# Designing a helical minibinder against Clostridium FliT

The site on the Clostridium flagellar protein FliT posed a problem of mixed chemistry. Aliphatic and aromatic side chains lay along its helices, interspersed with acids, bases and amides. A binder had to cover the nonpolar surface while leaving those polar groups with either water or a suitable partner.

Target sequence: MLTLNKYLENFKDITVELTNKLKEEDYDAVDSLMEQRQNIIDNIDKLNYKKQDFTNICKELSLLEYNEELEKTIKEKRAVIKEELSKLVINKSANSSYNRKFYSNSVIFSKKI

Starting binder, 63 residues with two helices: MRRRFKSREERVRELARRLVRAVIQLFEFRKLEQKAGGEYTPEQVARYFSADDLARDLIEIMR

Structure prediction before any mutation:
């Protein structure tokens, strides 16, 4: 088991590489990188750490910025998927109903209780 | 040499699955950040909604 610092360093490196591989459309490499990211997340979740240490390390590594770049890249690829699927006429039932229910049943807000 | 090619639809669905997994990891990482304490700001809540909406949109597309 590594330290929190080493896990977050590795997480940053893998996040940068994942973003690059998505942009390069090297999707075979993406699966391995996501597996490595998941393993790191799971290992960090087992650690006891102080909020201050987590936040300070993330700031030093600019990890929030790298995660934001990944999310931006994912949004760009989603746009490509939506365009391709409109050609295949797959949008049948997910429209406005999905968006309304999404707020009340969000995974993010399920722990609010 | 490959004699079988994935259809365009199969390639799109595989990409969607990968993107959903990546988005779920962003949620899980943000939970690790909040695990040690603190409450969400309105700005953080807005980012969670944007990412959560992205995940559900991709899941529906994948099906």
């Amino acid at each position: 088991m590594l330290t929190l610092n080493k896990y977050l360093e590795n997480f940053k490196d893998i996040t940068v590489e994942l973003t690059n591989k998505l942009k390069e459309e090297d999707y075979d490499a993406v699966d391995s990188l996501m597996e490595q990211r998941q393993n790191i997340i799971d290992n960090i979740d087992k650690l006891n750490y102080k909020k201050q240490d987590f936040t300070n390390i993330c700031k030093e590594l600019s990890l929030l910025e790298y995660n934001e770049e990944l999310e931006k890249t994912i949004k760009e690829k989603r746009a490509v998927i939506k365009e391709e699927l409109s050609k295949l006429v797959i949008n049948k039932s997910a429209n406005s109903s999905y968006n309304r229910k999404f707020y009340s049943n969000s995974v993010i807000f399920s722990k609010k209780i | 040499m490959r004699r079988r090619f994935k259809s365009r639809e199969e390639r799109v669905r595989e990409l969607a699955r990968r993107l959903v997994r990546a988005v779920i990891q962003l949620f899980e990482f943000r939970k690790l950040e909040q695990k040690a304490g603190g409450e969400y700001t309105p700005e953080q809540v807005a980012r969670y909604f944007s990412a959560d909406d992205l995940a559900r949109d991709l899941i529906e597309i994948m099906r």

The structures and binding changes described here were all computed from modelled interfaces, not measured. Each design applied its edits to the running best, initially the starting binder. Edited positions always belong to the binder.

## Design 1: A22I + D57Q

A22I + D57Q left predicted binding about the same. Isoleucine reached target L18, L22, M34, L70 and I74, a patch that alanine had scarcely approached. Glutamine exchanged salt bridges with target R78 and K82 for a hydrogen bond to R78. The edits may have offset each other or both mattered little, and neither was kept.

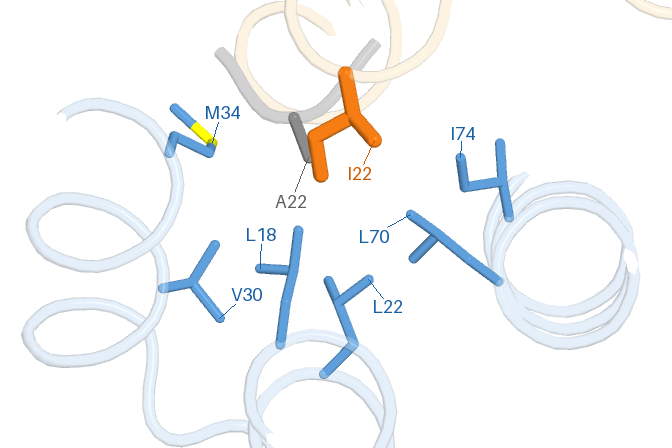
A22I near target L18, L22, M34, L70 and I74, with the old side chain gray, the new one orange and target residues blue. The close-ups each come from a single predicted structure, whose polar contacts are dashed; the text counts only contacts that most of the models share.

## Design 2: D52F + R56A

D52F + R56A performed much like the running best in silico and was set aside. Position 52 lost its contacts with target F102 and S106, including a hydrogen bond, and position 56 no longer grazed target N105 and S106. These contacts apparently contributed little.

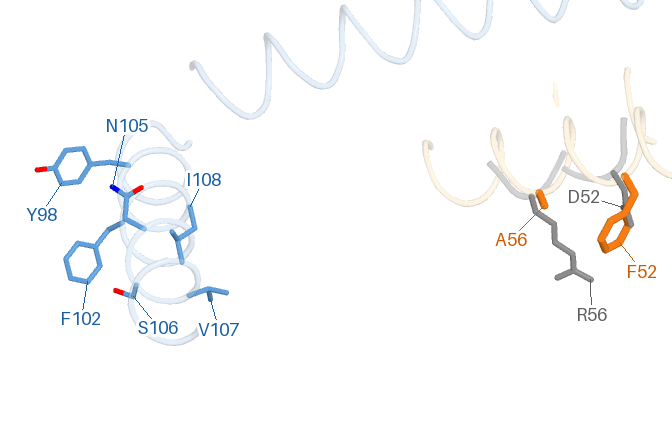
D52F + R56A with target F102, N105, S106 and I108.

## Design 3: L15I + D57R

L15I + D57R was predicted to bind far worse and was dropped. Isoleucine still lay against target Y27 and I81, but position 57 lost both salt bridges and the pose shifted. Placing arginine near the positive target R78 and K82 plausibly caused repulsion, although the altered branching at position 15 could have contributed.

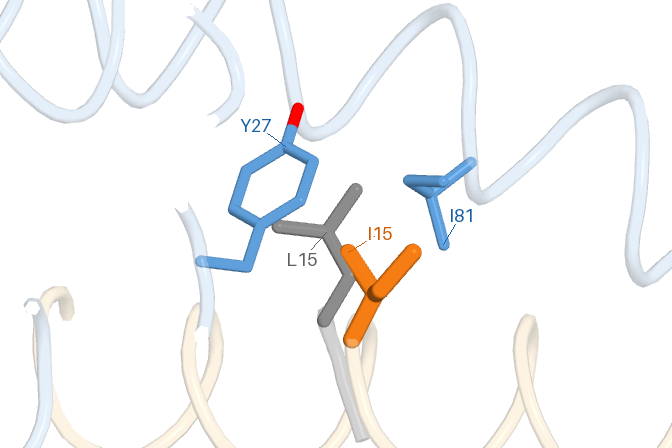
L15I with target Y27 and I81.

## Design 4: V12L + F27I + Y40P

V12L + F27I + Y40P outperformed the running best in silico, and all three edits were carried forward. Leucine met the same target residues as valine: I81, E84 and L85. Position 27 loosened its contact with target I108, while loop position 40 remained off the interface. Leucine's greater helix propensity or a stiffer loop may have helped, but the contacts did not explain the gain.

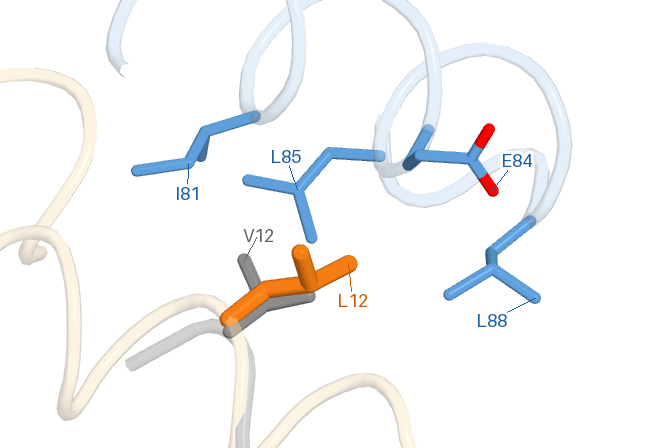
V12L with target I81, E84, L85 and L88.

## Design 5: Y48R + D52F

Y48R + D52F was computed to be roughly neutral and was not retained. Tyrosine had rested on target I108 and aspartate had brushed it, whereas neither replacement found a lasting partner. This again suggested little dependence on the target's C-terminal stretch.

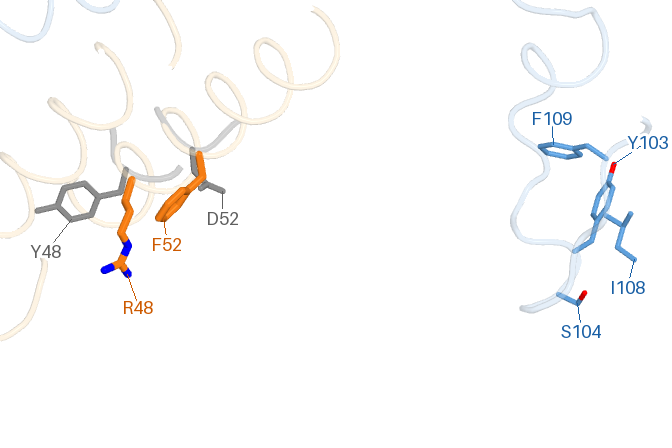
Y48R + D52F with target Y103, S104, I108 and F109.

## Design 6: R8E + A36G

Predicted binding hardly moved with R8E + A36G, so the running best stood. Position 8 traded a salt bridge with target E84 for a like-charge approach, but gained contact with target L88. Glycine largely withdrew from target Y49 and K51, while binder Q34 formed a hydrogen bond to that lysine. The new contacts may have compensated for the losses.

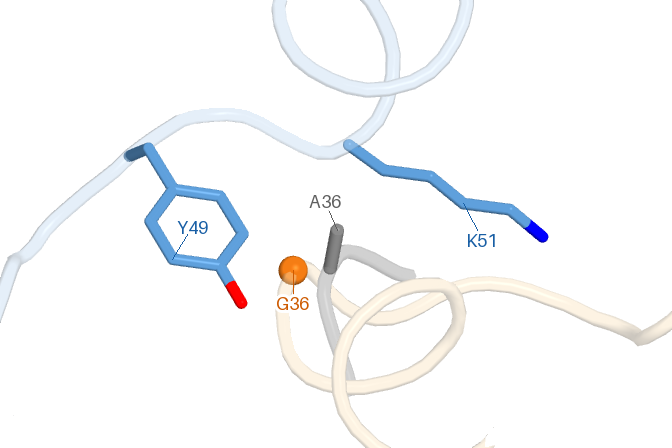
A36G with target Y49 and K51.

## Design 7: E9W + G37E + I59F

E9W + G37E + I59F underperformed in silico and was discarded. Position 9 moved from target L88 to L85, glutamate at 37 only skimmed target T55, and position 59 stayed off the interface. The pose shifted, and binder L32 lost its contact with target I41 and its backbone hydrogen bond to target Y49. No single edit could be blamed.

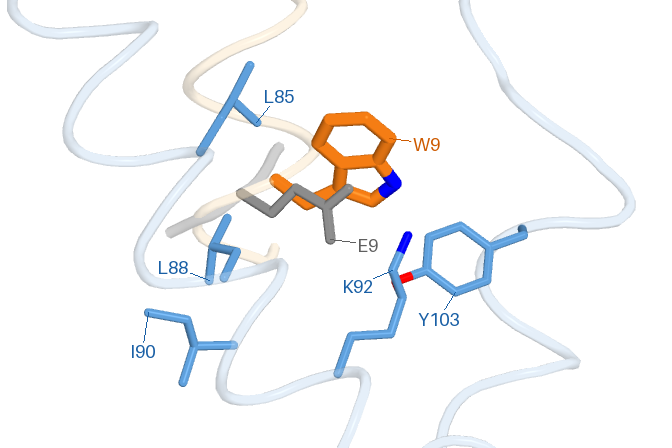
E9W with target L85, L88 and K92.

## Design 8: I27K + D52E + D57N

I27K + D52E + D57N was predicted to diminish binding and was not kept. Positions 27 and 52 gave up only marginal contacts. Neutral asparagine lost the salt bridges to target R78 and K82 along with most of the packing against R78. That loss was a plausible cause, though it was not tested alone.

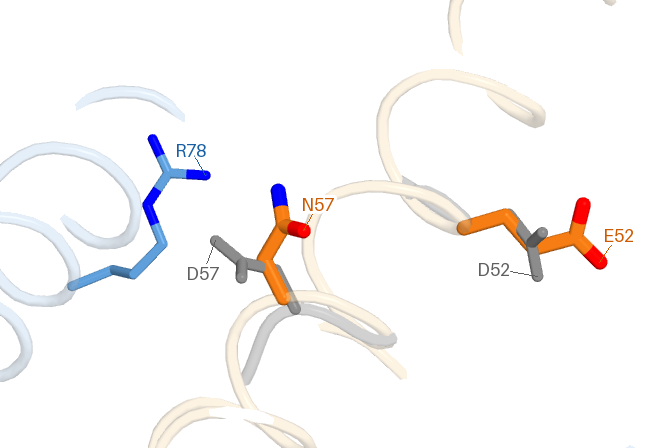
D52E + D57N with target R78, the old binder overlaid on the new pose.

## Design 9: S50R + I61L

S50R + I61L was predicted to bind better and became the running best. Serine had hydrogen-bonded to target E71 and K75, whereas the longer, positive arginine formed salt bridges with target E68 and E71. Position 61 extended its packing from target K82 alone to R78, I81 and L85 as well. Either edit could have supplied the gain, which came even though binder D57 lost its salt bridges.

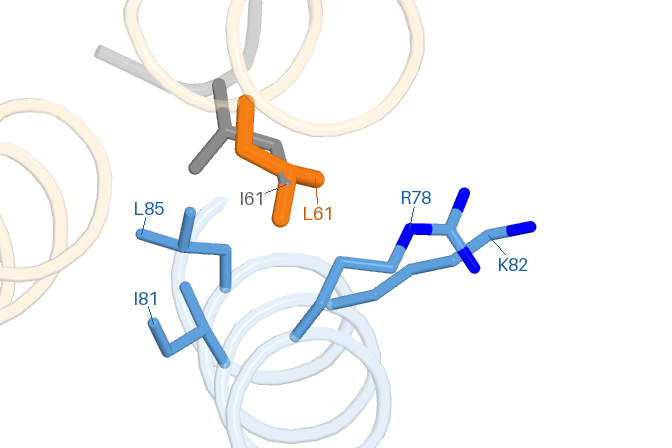
I61L with target R78, I81, K82 and L85.

## Design 10: G37A + D57Q

G37A + D57Q was computed to be favorable, and both edits joined the running best. Glutamine added a hydrogen bond to target R78 while still lying against it. Alanine made no lasting contact but may have steadied the first helix, and in the shifted pose binder A36 reached target F54. Unlike in design 1, D57Q had no salt bridges to sacrifice, which might explain the different outcome.

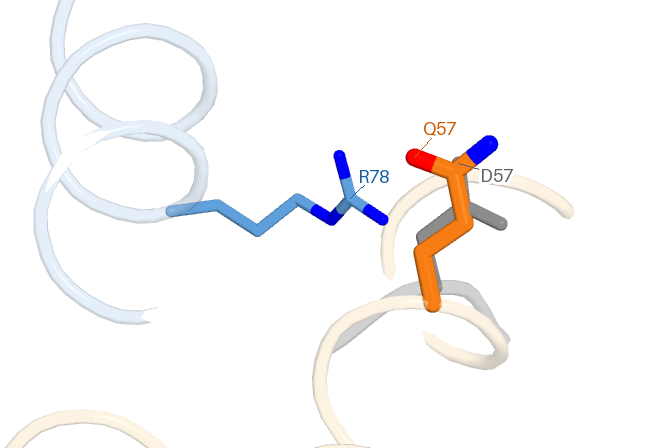
D57Q with target R78.

## Design 11: L12V + L54F

L12V + L54F gave a far poorer predicted binder and was rejected. Valine retained target I81, E84 and L85, and phenylalanine added target R78 to I74 and K75. However, binder R50 lost its salt bridge to target E68, and binder L61 lost target I81. The bulky ring may have disturbed the second helix, or reverting position 12 may have undone an earlier benefit.

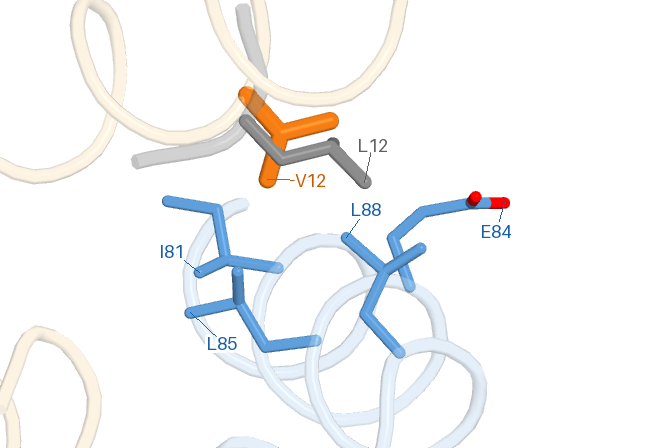
L12V with target I81, E84, L85 and L88.

## Design 12: R18L + L32I

R18L + L32I made no clear difference in silico and was left behind. Leucine at 18 replaced a salt bridge to target D31 with nonpolar contact to V30, while keeping target M34. Isoleucine at 32 lost target I44 and D45 but held F54. The hydrophobic contacts at the two positions seemed sufficient.

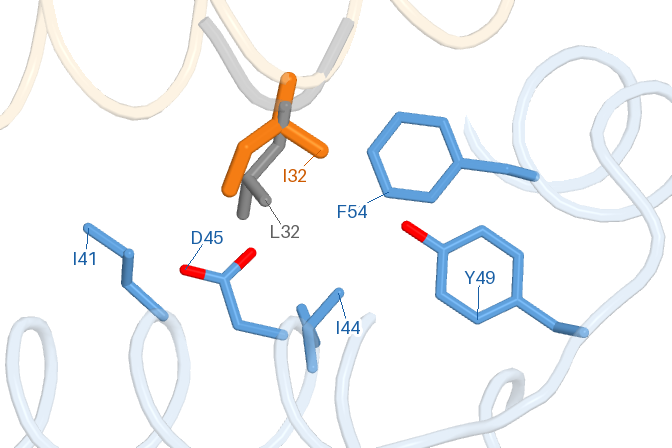
L32I with target I41, I44, D45, Y49 and F54.

## Design 13: F29S + R56Q + R63Y

F29S + R56Q + R63Y was computed to be unfavorable and was not adopted. Phenylalanine had occupied a hydrophobic pocket formed by target L8, F11, F54, C58 and L63, while the small, polar serine touched only target F11 and I41. Vacating this pocket probably outweighed the faint new contacts at position 56 and the hydrogen bond from binder Y63 to target Y103.

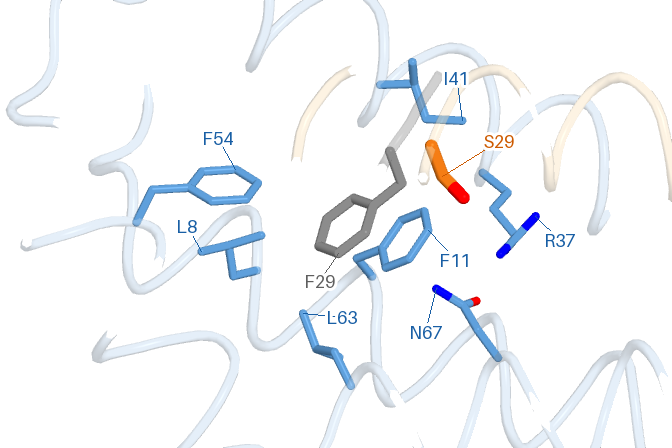
F29S with target L8, F11, I41, F54 and L63.

## Design 14: M1V + A22I

With M1V + A22I, predicted binding stayed about level, and the running best was unchanged. Position 1 had no steady partner before or after. Isoleucine at 22 again spread over target L18, M34, L70 and I74. The contacts did not reveal why this extra packing brought no advantage.

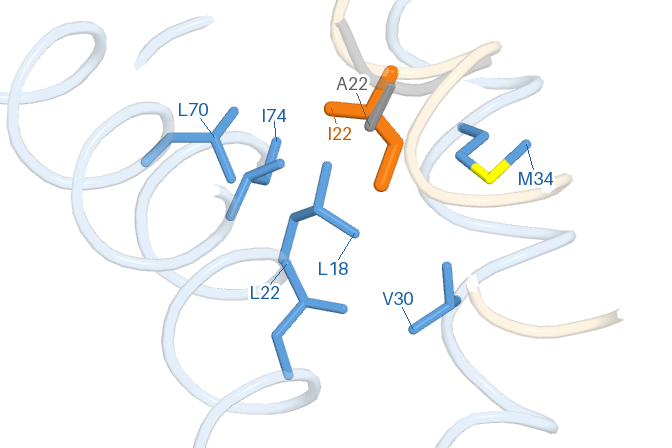
A22I with target L18, M34, L70 and I74.

## Design 15: I27P + G38P

I27P + G38P underperformed severely in silico and was dropped. Neither position held the target before or after, but binder Q25 and E28 both lost their hydrogen bonds to target Q38. Proline lacks the backbone NH that a helix uses, so at position 27 it likely distorted the first helix. Replacing the flexible loop glycine at 38 could have added strain.

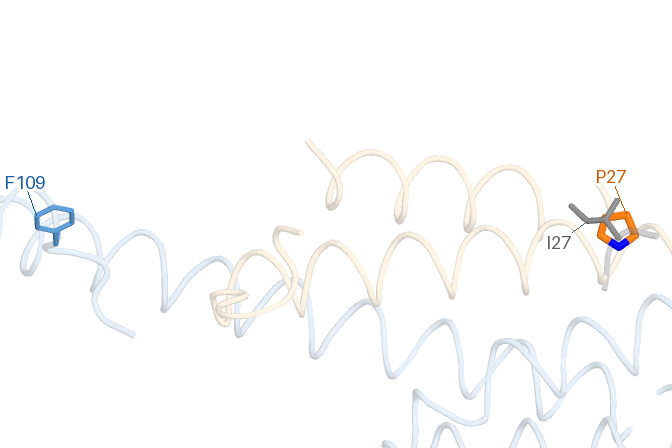
I27P with target F109.

## Design 16: L32S + L54E

L32S + L54E was predicted to diminish binding sharply, so both leucines stayed. Binder L32 had covered target I44, D45 and F54, and binder L54 had covered target I74 and K75. Neither polar replacement maintained a contact, and the pose shifted. Removing a hydrophobic support from each helix was the likely cause, though their shares could not be separated.

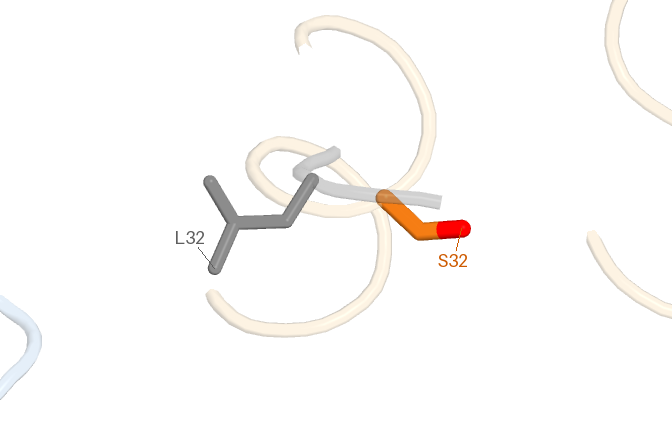
L32S with the old binder overlaid on the new pose and no target residue near enough to draw.

## Design 17: R18L + R21I + A22I

R18L + R21I + A22I roughly matched the running best in silico and was not carried forward. Leucine gave up the salt bridge to target D31 and lay against target Y27, V30 and M34. Position 21 kept its contact with that methionine, and isoleucine at 22 reached the same nonpolar patch as before. This region appeared to tolerate added hydrophobicity without rewarding it.

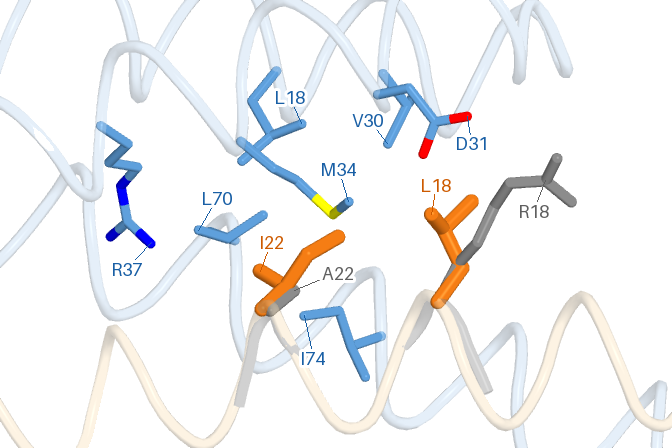
R18L + A22I with target L18, V30, D31, M34, L70 and I74.

## Design 18: R18E + Q25R + E28Q

R18E + Q25R + E28Q was predicted to bind much worse and was discarded. Glutamate at 18 put a negative charge beside target D31, formerly its position's salt-bridge partner. Arginine at 25 lost the hydrogen bonds to target Q38 and the backbone of target M34, and glutamine at 28 also lost its bond to Q38. Charge repulsion and the broken polar network may both have contributed.

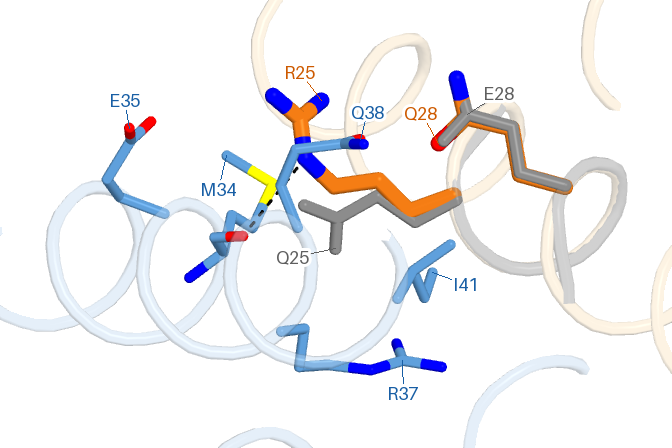
Q25R + E28Q with target M34, R37, Q38 and I41.

## Design 19: L12M + F29D

L12M + F29D was computed to be strongly unfavorable and was rejected. The binder could not be placed reliably, so its new contacts were unknown. Methionine is a fairly conservative replacement for leucine, whereas aspartate would bring a charge into the pocket lined by target L8, F11, F54 and L63. F29D was therefore the likelier cause.

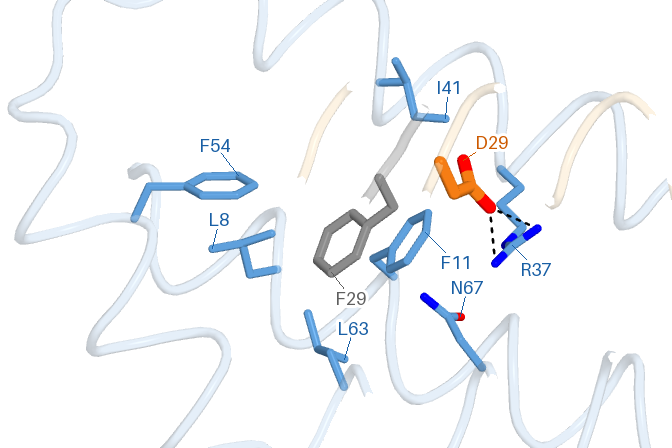
F29D with target L8, F11, F54 and L63.

## The overall best design

Design 10 was the best overall, carrying V12L + F27I + G37A + Y40P + S50R + D57Q + I61L. It was predicted to bind far better than the starting binder, and its interface was modelled with confidence.

Final sequence: MRRRFKSREERLRELARRLVRAVIQLIEFRKLEQKAAGEPTPEQVARYFRADDLARQLIELMR

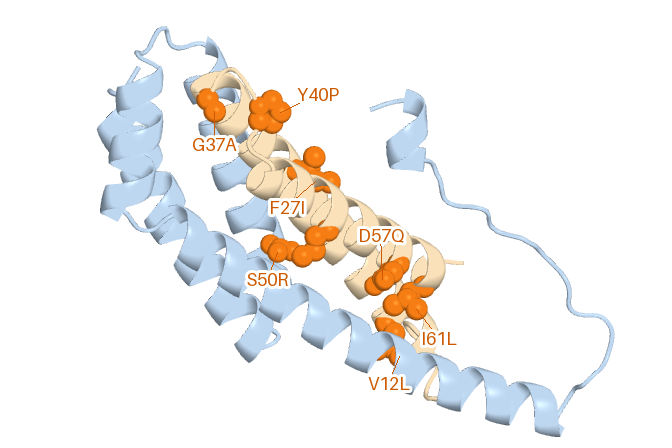
The final complex, with the target pale blue, the binder pale orange and side chains that differ from the start as orange spheres.

## What this target wants from a binder

The predictions favored hydrophobic supports along both binder helices. On the first, an aromatic ring at 29 filled the pocket of target L8, F11, F54, C58 and L63, and an aliphatic side chain at 32 lay against target F54. Leucine at 12 covered target I81 and L85, with binder L15, L19, V23 and L26 continuing the nonpolar face. On the second helix, leucines at 54, 58 and 61 followed the target helix from I74 to L85.

The favored polar groups had specific partners. Binder Q25 and E28 hydrogen-bonded to target Q38, arginine at 50 paired with target E68 and E71, and glutamine at 57 bonded to target R78. Because edits came in groups, these individual preferences remained inferences.

The predictions disfavored designs with small polar or charged residues at 29, 32 and 54, a bulky ring at 54, or proline within the first helix. Designs with like charges facing target D31 or R78 also fared badly, although one near target E84 was tolerated. Extra hydrophobicity at binder positions 18, 21 and 22 brought no predicted gain, and contacts with the target's C-terminal stretch appeared dispensable.